Shaping a nanobody against a DUF7718 domain-containing protein

Our target is a DUF7718 domain-containing protein from a Chloroflexota bacterium: MKSSREPRRSERFVMTLTLDDEILVHLQRESGAVVKFSVQYRARIRGEWRPIVRFDTAHQHAHKDVCYPDGTQETQELELDNYGIALTHALRDVKMQWEFYRERYERWQNGT

Our starting binder is a nanobody of 122 residues: QVQLVESGGGSVQAGGSLRLSCAASGSIGIILEMGWYRQAPGKQRELVAAINFFGSTEYADFVKGRFTISRDNAKNTVYLQMNSLKPEDTAVYYCKAEVLSLSGSGRFYDYWGQGTQVTVSS

A model of the two together, with the target as the first chain:
């Protein structure tokens, strides 16, 4: 149902990939438009949940953060001006590539 | 520019089963949610079951346990397995999809099918 004075809508989703792997999504929309989002893949590694990859619209543009075990991040600007398009990219990317992201994180961790 | 086509409706005796299908086609995007609604004569359209992009399902209280929603992502198709049908389940069943469209401005749109009749006789 949509009203003529539709407020902003805040939504949270969890996609359970395995017992140790999840995608967390926060989505904010207004009148059908995406105004803010975050999409995070996190994994349970050595008993603790760790952020592995995050896409979000912090600082008023879409970007991707690749997270490392030492707490550092590599940031990639997405050059996607439409947040709906950016959200679509983020959801497809994480759903298709989460195993690769986990493997990279674990390889880094085991090499330190 | 998403088209939804329902199939699988028909007539059955009380206690019987039907399986509804809804196939989505058209422009590329993310189908955030697909689901089934029903409308009996003189009643408002009401949610029956929904399944989202993330695999979470929702069921109306009156159908929980008797109906199961599922999807085949390769075919962009959702199914409603309807068991233990009652005369009260008689209605037109409509497929709904909530789509994040890549056309135009990347907005969410709702799409509806034309409906399929389910009739459950005593």
């Amino acid at each position: 149902m949509k009203s003529s004075r539709e407020p902003r809508r805040s939504e949270r989703f969890v996609m359970t990939l395995t017992l140790d792997d999840e995608i967390l999504v926060h989505l904010q929309r207004e009148s059908g438009a995406v105004v803010k989002f975050s999409v995070q893949y996190r994994a349970r590694i050595r008993g603790e949940w760790r952020p592995i990859v995050r896409f979000d619209t912090a600082h008023q543009h879409a970007h991707k953060d690749v997270c490392y075990p030492d707490g550092t991040q590599e940031t990639q600007e997405l050059e996607l001006d439409n947040y709906g398009i950016a959200l679509t990219h983020a959801l497809r990317d994480v759903k298709m590539q989460w195993e690769f992201y986990r493997e990279r994180y674990e390889r880094w961790q085991n090499g330190t | 520019q998403v088209q939804l086509v329902e199939s699988g409706g028909g007539s059955v005796q009380a206690g019987g089963s039907l399986r509804l299908s809804c196939a989505a086609s058209g422009s590329i995007g993310i189908i955030l949610e697909m689901g089934w609604y029903r409308q009996a004569p003189g009643k408002q359209r009401e949610l029956v079951a929904a399944i989202n992009f993330f695999g979470s399902t929702e069921y109306a209280d009156f159908v929980k346990g008797r109906f199961t929603i599922s999807r085949d992502n390769a075919k962009n198709t959702v199914y409603l397995q309807m068991n233990s049908l009652k005369p009260e389940d008689t209605a037109v069943y409509y497929c709904k999809a909530e789509v994040l469209s890549l056309s135009g401005s990347g907005r969410f749109y709702d799409y509806w099918g034309q409906g399929t009749q389910v009739t459950v006789s005593s």

Numbering runs sequentially along each chain, without an antibody scheme. Every structure and binding effect here comes from computation, and none has been measured.

The site spans a helix and neighbouring strands. On the helix, the binder's Ile30 meets the target's Thr88 and Arg92, its Phe53 meets Leu91 and Lys95, and its Leu100 meets Gly84, Leu87 and Thr88. On the strands, the binder's Phe108 lies against Leu27, Arg29 and Val34, and its Glu98 forms a salt bridge with Arg29. Each candidate is made from the best design so far, which we call the template.

We begin with F54N and S56N. Where these substitutions are made, predicted affinity climbs. In the binder's CDR2, Phe54 rests on the target's Met15 and Leu91; Asn54 instead meets Phe13 and hydrogen-bonds to the backbone of Arg12. Position 56 loses a faint contact with Val14. The pose shifts too: the binder's Gly29 loses its hydrogen bond to Arg92, and Ile30 trades Thr88 and Arg92 for Phe13 and Met15. An amide plausibly suits the strand's exposed backbone, though neither substitution can claim the credit alone. Both enter the template.

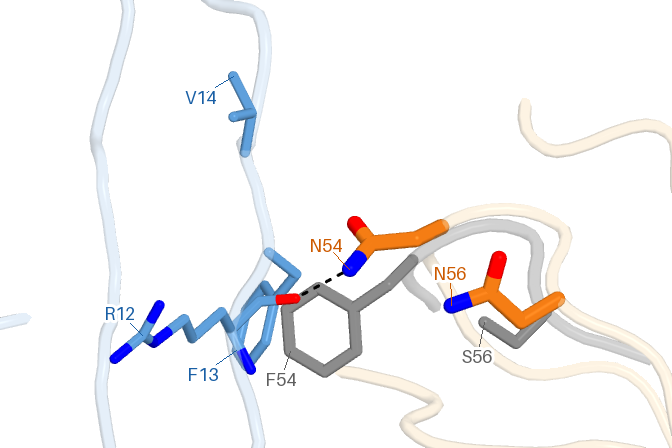
F54N and S56N beside target Arg12, Phe13 and Val14, with the old binder laid onto the new pose, old side chains gray, new ones orange and target residues blue. Each close-up shows one of several predicted models, with close polar atoms joined by dashes; the text counts only contacts that most of the models share.

The F53W and S101R mutant should bind far less avidly than the template. The binder's Phe53 sits against the target's Phe13 and Met15, while Ser101 grazes Thr88. The candidate cannot be placed reliably, so we have no new contacts to read. Tryptophan may be too bulky, or arginine unwelcome near a helix bearing positive charges. We keep the template.

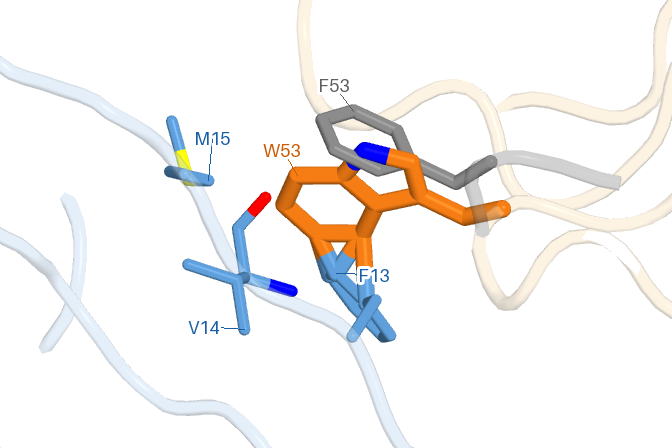
F53W with target Phe13, Val14 and Met15.

Computed scoring of E98L with L100Y places the pair far below the template. The binder's Glu98 makes salt bridges with the target's Arg5, Arg9 and Arg29, although Glu11 is also close, and Leu100 contacts Leu87. No dependable pose emerges. Leucine cannot pair with those arginines, which is a likely cost, but the larger tyrosine may contribute.

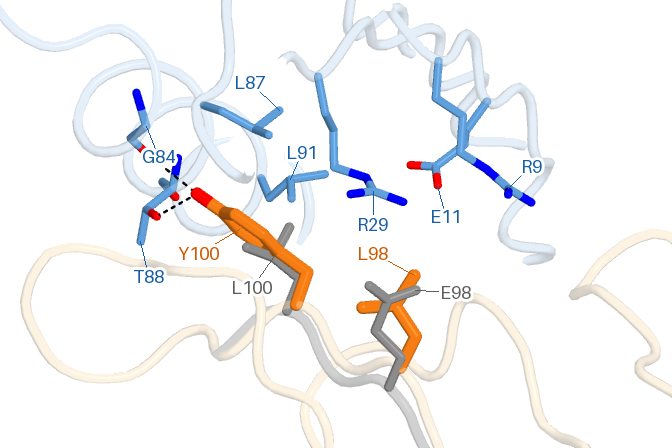
E98L and L100Y with target Arg9, Glu11, Arg29, Leu87 and Thr88.

Versus the template, the S105V and G106L variant is probably much the weaker binder. In CDR3, Ser105 brushes the target's Ile85, and Gly106 skims Gly84, Ile85 and Thr88. The new arrangement is uncertain. Glycine permits close approaches and unusual backbone turns, so even a lightly touching one may be hard to replace.

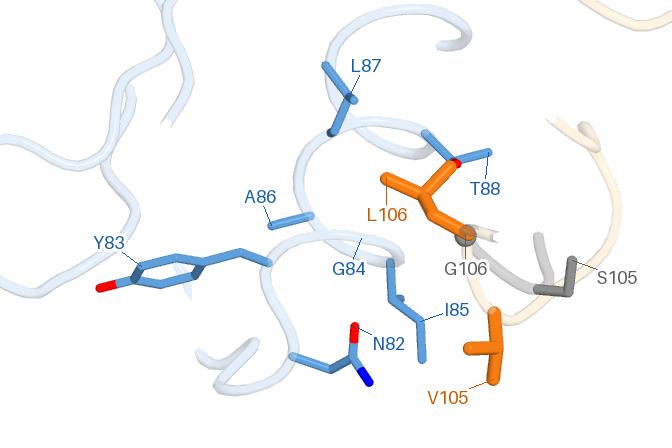
S105V and G106L laid onto the earlier pose, beside target Asn82 through Thr88.

The complex bearing E98R and S103A is likely far looser than the template's. The binder's Ser103 has only a glancing contact with the target's Thr88, whereas Glu98 faces a cluster of arginines. Reversing its charge should turn attraction into repulsion, though with no trustworthy pose that remains an inference.

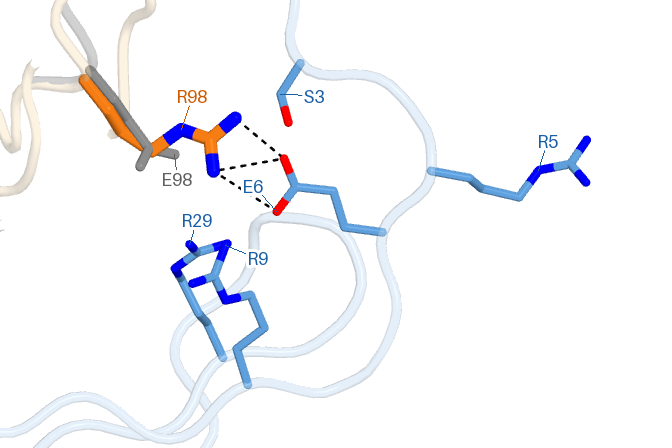
E98R with target Arg5, Glu6, Arg9 and Arg29.

Versus the template, L102K with S105N is predicted to bind better. The binder's Leu102 leans on the target's Leu91 and Lys95, with its backbone hydrogen-bonded to Arg92; Lys102 merely grazes Thr88. Meanwhile, Asn105 gains a hydrogen bond from its backbone to Asn82. As the pose shifts, the binder's Leu32 reaches Leu27 and Arg29, its Leu100 reaches Thr88, and its Glu98 is no longer close to the like-charged Glu11. The gains across the interface seem to outweigh the local loss, and this candidate becomes the template.

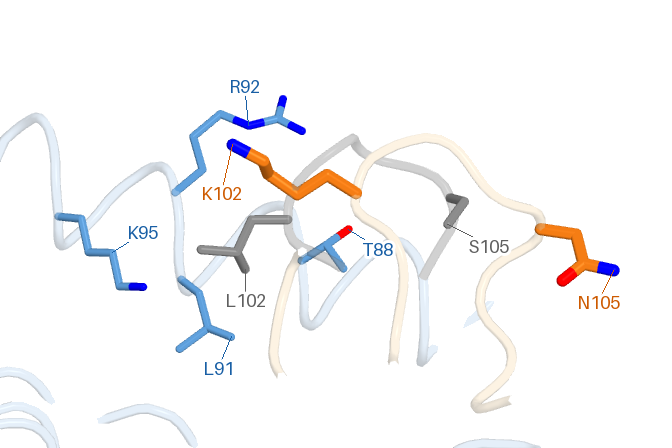
L102K and S105N with target Thr88, Leu91, Arg92 and Lys95.

Where F53L and L100Q are made, expected affinity drops steeply. In the template, Phe53 covers the target's Phe13 and Met15, and Leu100 covers Leu87 and Thr88. The candidate finds no convincing position. Shrinking one hydrophobic side chain and making the other polar may weaken both sides of the site.

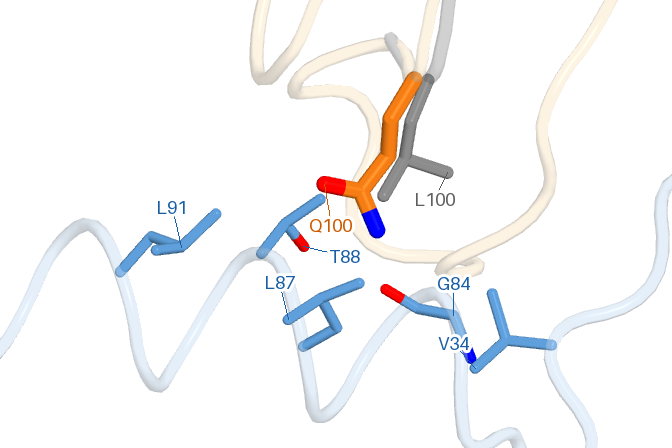
L100Q laid onto the earlier pose, near target Val34, Leu87, Thr88 and Leu91.

The G106K and Y109W mutant should bind much less avidly than the template. The binder's Gly106 lightly touches the target's Val34, Asn82, Gly84 and Ile85, while Tyr109 has no lasting contact. We get no reliable complex. Lysine may not fit where glycine does, or tryptophan may disturb the binder's own loop.

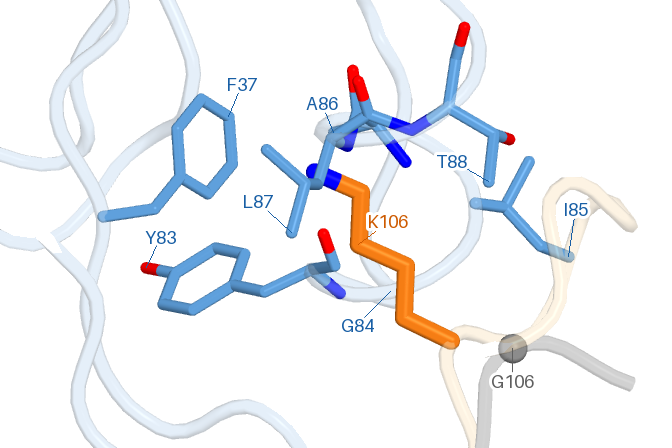
G106K laid onto the earlier pose, near target Phe37 and Tyr83 through Thr88.

Scoring of I30L with F108S predicts a place far below the template. The binder's Ile30 nestles against the target's Phe13, Met15 and Leu91. Its Phe108 spreads over Leu27, Arg29, Gly32 and Val34, and pairs backbone to backbone with Gly32. The new pose is unresolved. Serine could hardly replace that ring's surface, and leucine's different branching may also matter.

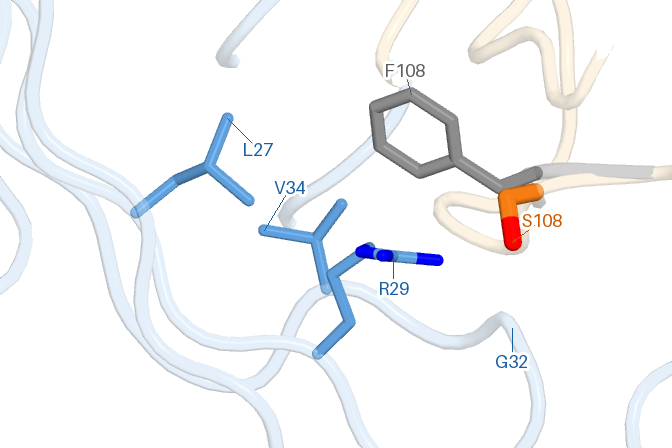
F108S laid onto the earlier pose, with target Leu27, Arg29, Gly32 and Val34.

Versus the template, the S101V and G106F variant is probably a far weaker binder. The binder's Ser101 just reaches the target's Thr88, and Gly106 lies by the start of the helix. With no credible placement to inspect, we can only suspect that a ring at 106 crowds the helix or that valine reshapes the loop.

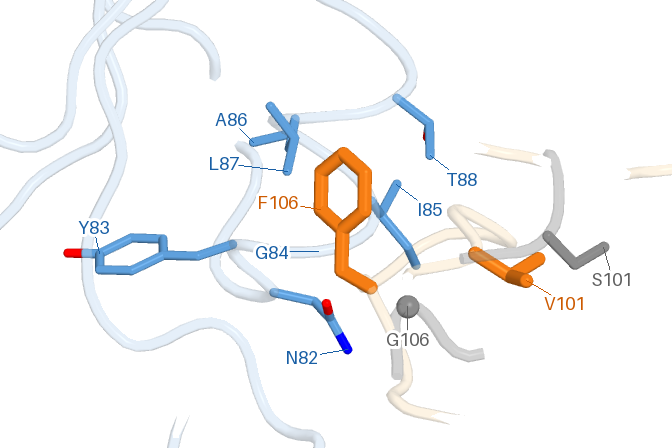
S101V and G106F laid onto the earlier pose, beside target Asn82 through Thr88.

The complex bearing I30E and N54L is likely much looser than the template's. Here the binder adopts a different pose. Its Glu30 keeps the target's Met15 but loses Phe13 and Leu91. Leu54 gives up the hydrogen bond to Arg12, settles among Phe13, Val25, Leu27, Leu87 and Leu91, and bonds through its backbone to Arg29. A charge on a hydrophobic patch and the lost bond may both be costly. Notice that one well-surrounded residue does not ensure a better design.

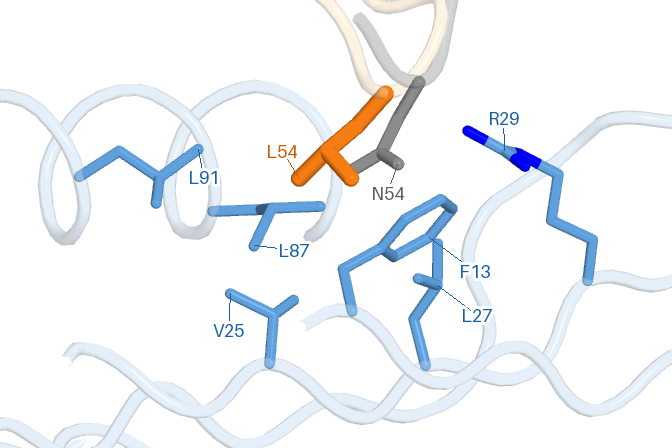
N54L with target Phe13, Val25, Leu27, Arg29, Leu87 and Leu91, the old binder laid onto the new pose.

Versus the template, N54Q with F108Y is expected to bind far worse, and its pose is unclear. Both substitutions look conservative. Yet glutamine's extra carbon could misplace the amide that reaches the target's Arg12 backbone, and tyrosine's hydroxyl may not fit where Phe108 meets Leu27, Arg29 and Val34.

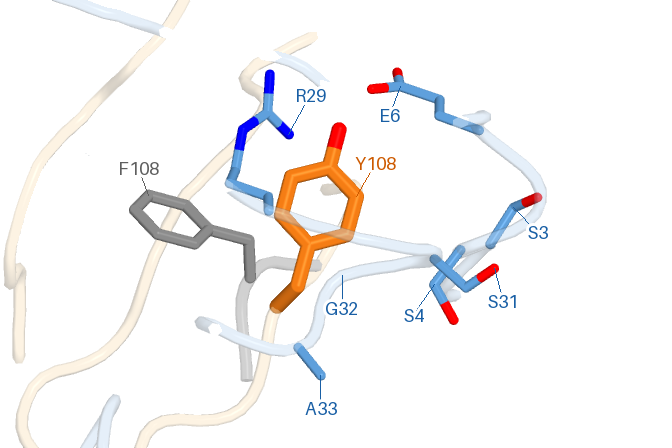
F108Y laid onto the earlier pose, near target Glu6, Arg29, Ser31 and Gly32.

Where F53Y and F108L are made, modelled affinity falls sharply. One substitution adds a hydroxyl to the ring facing the target's Phe13 and Met15; the other removes the ring facing Leu27, Arg29 and Val34. No firm pose results. Phenylalanine's flat, nonpolar shape may matter at either position or both.

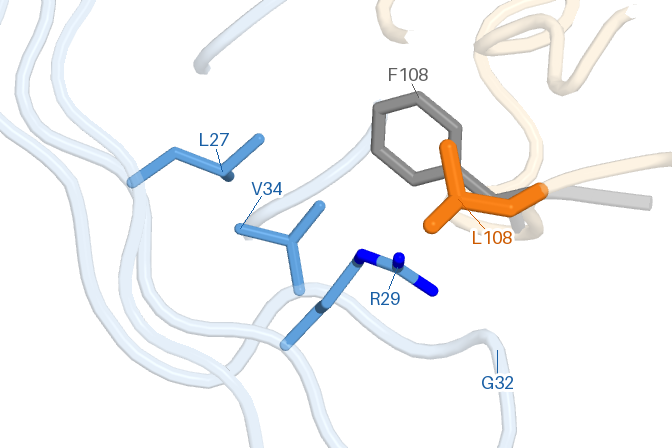
F108L with target Leu27, Arg29, Gly32 and Val34.

The G106D and R107E mutant should bind far less avidly than the template. The binder's Arg107 hydrogen-bonds to the backbone of the target's Ser31 and rests on Ala33. The candidate's contacts cannot be assigned, but glutamate cannot donate a hydrogen bond as arginine does, and aspartate adds bulk and charge where Gly106 approaches the helix.

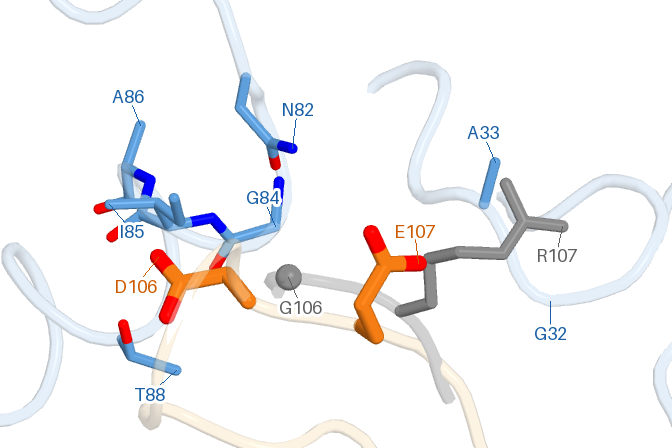
G106D and R107E laid onto the earlier pose, near target Gly32, Ala33, Asn82 and Gly84.

Computed scoring of G106W with D110Y puts it far below the template, without a settled pose. The binder's Asp110 has no consistent target contact, so any effect there may be indirect. Crowding by tryptophan near the target's Gly84 and Ile85 would fit the other replacements of Gly106, although each comes with a second substitution.

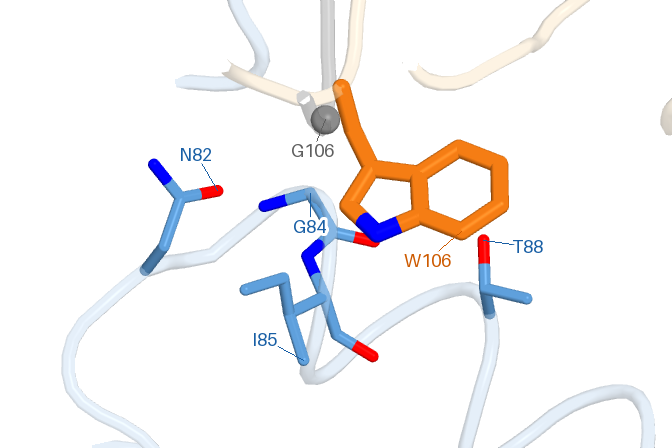
G106W with target Asn82, Gly84, Ile85 and Thr88.

Versus the template, K102Q with N105D is predicted to bind better. The binder's Gln102 keeps a light touch on the target's Thr88 and adds one on Arg92, while Asp105 retains the backbone hydrogen bond to Asn82. These contacts hardly explain the gain. Perhaps removing a positive charge near Arg92 helps, or aspartate suits the partly positive start of the helix. Both substitutions are kept.

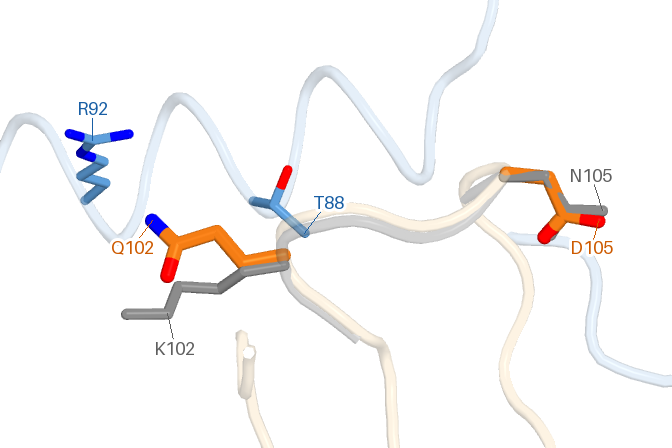
K102Q and N105D with target Thr88 and Arg92.

That gives our best design, which carries F54N, S56N, L102Q and S105D. It is predicted to bind far better than the start, with a confidently modelled interface.

Here is its sequence: QVQLVESGGGSVQAGGSLRLSCAASGSIGIILEMGWYRQAPGKQRELVAAINFNGNTEYADFVKGRFTISRDNAKNTVYLQMNSLKPEDTAVYYCKAEVLSQSGDGRFYDYWGQGTQVTVSS

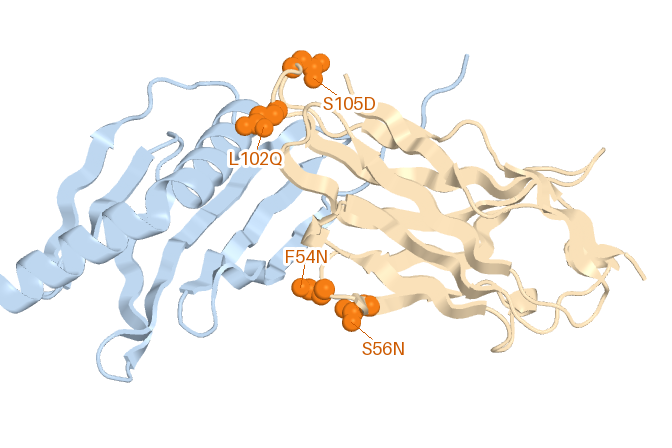
The whole final complex, with the target pale blue, the binder pale orange and side chains that differ from the start as orange spheres.

So what does this target want? The predictions favor hydrophobic cover across its strands and helix. The binder's Ile30, Leu32 and Phe53 gather around the target's Phe13, its Leu100 meets Leu87 and Thr88, and its Phe108 lies over Leu27, Arg29 and Val34.

Around that core, they favor well-placed polar groups on the binder: a short amide at 54 for the target's Arg12 backbone, an acid at 98 for Arg9 and Arg29, and arginine at 107 for the Ser31 backbone. Near the helix, they prefer neutral, polar Gln102 together with Asp105, whose backbone bonds to Asn82.

They disfavor adding a side chain at the binder's Gly106, removing or reversing the charge at 98, putting polar residues in the hydrophobic core, and even modest replacements of Phe53 or Phe108. Because every candidate carries a pair of substitutions, each of these single-position lessons remains an inference.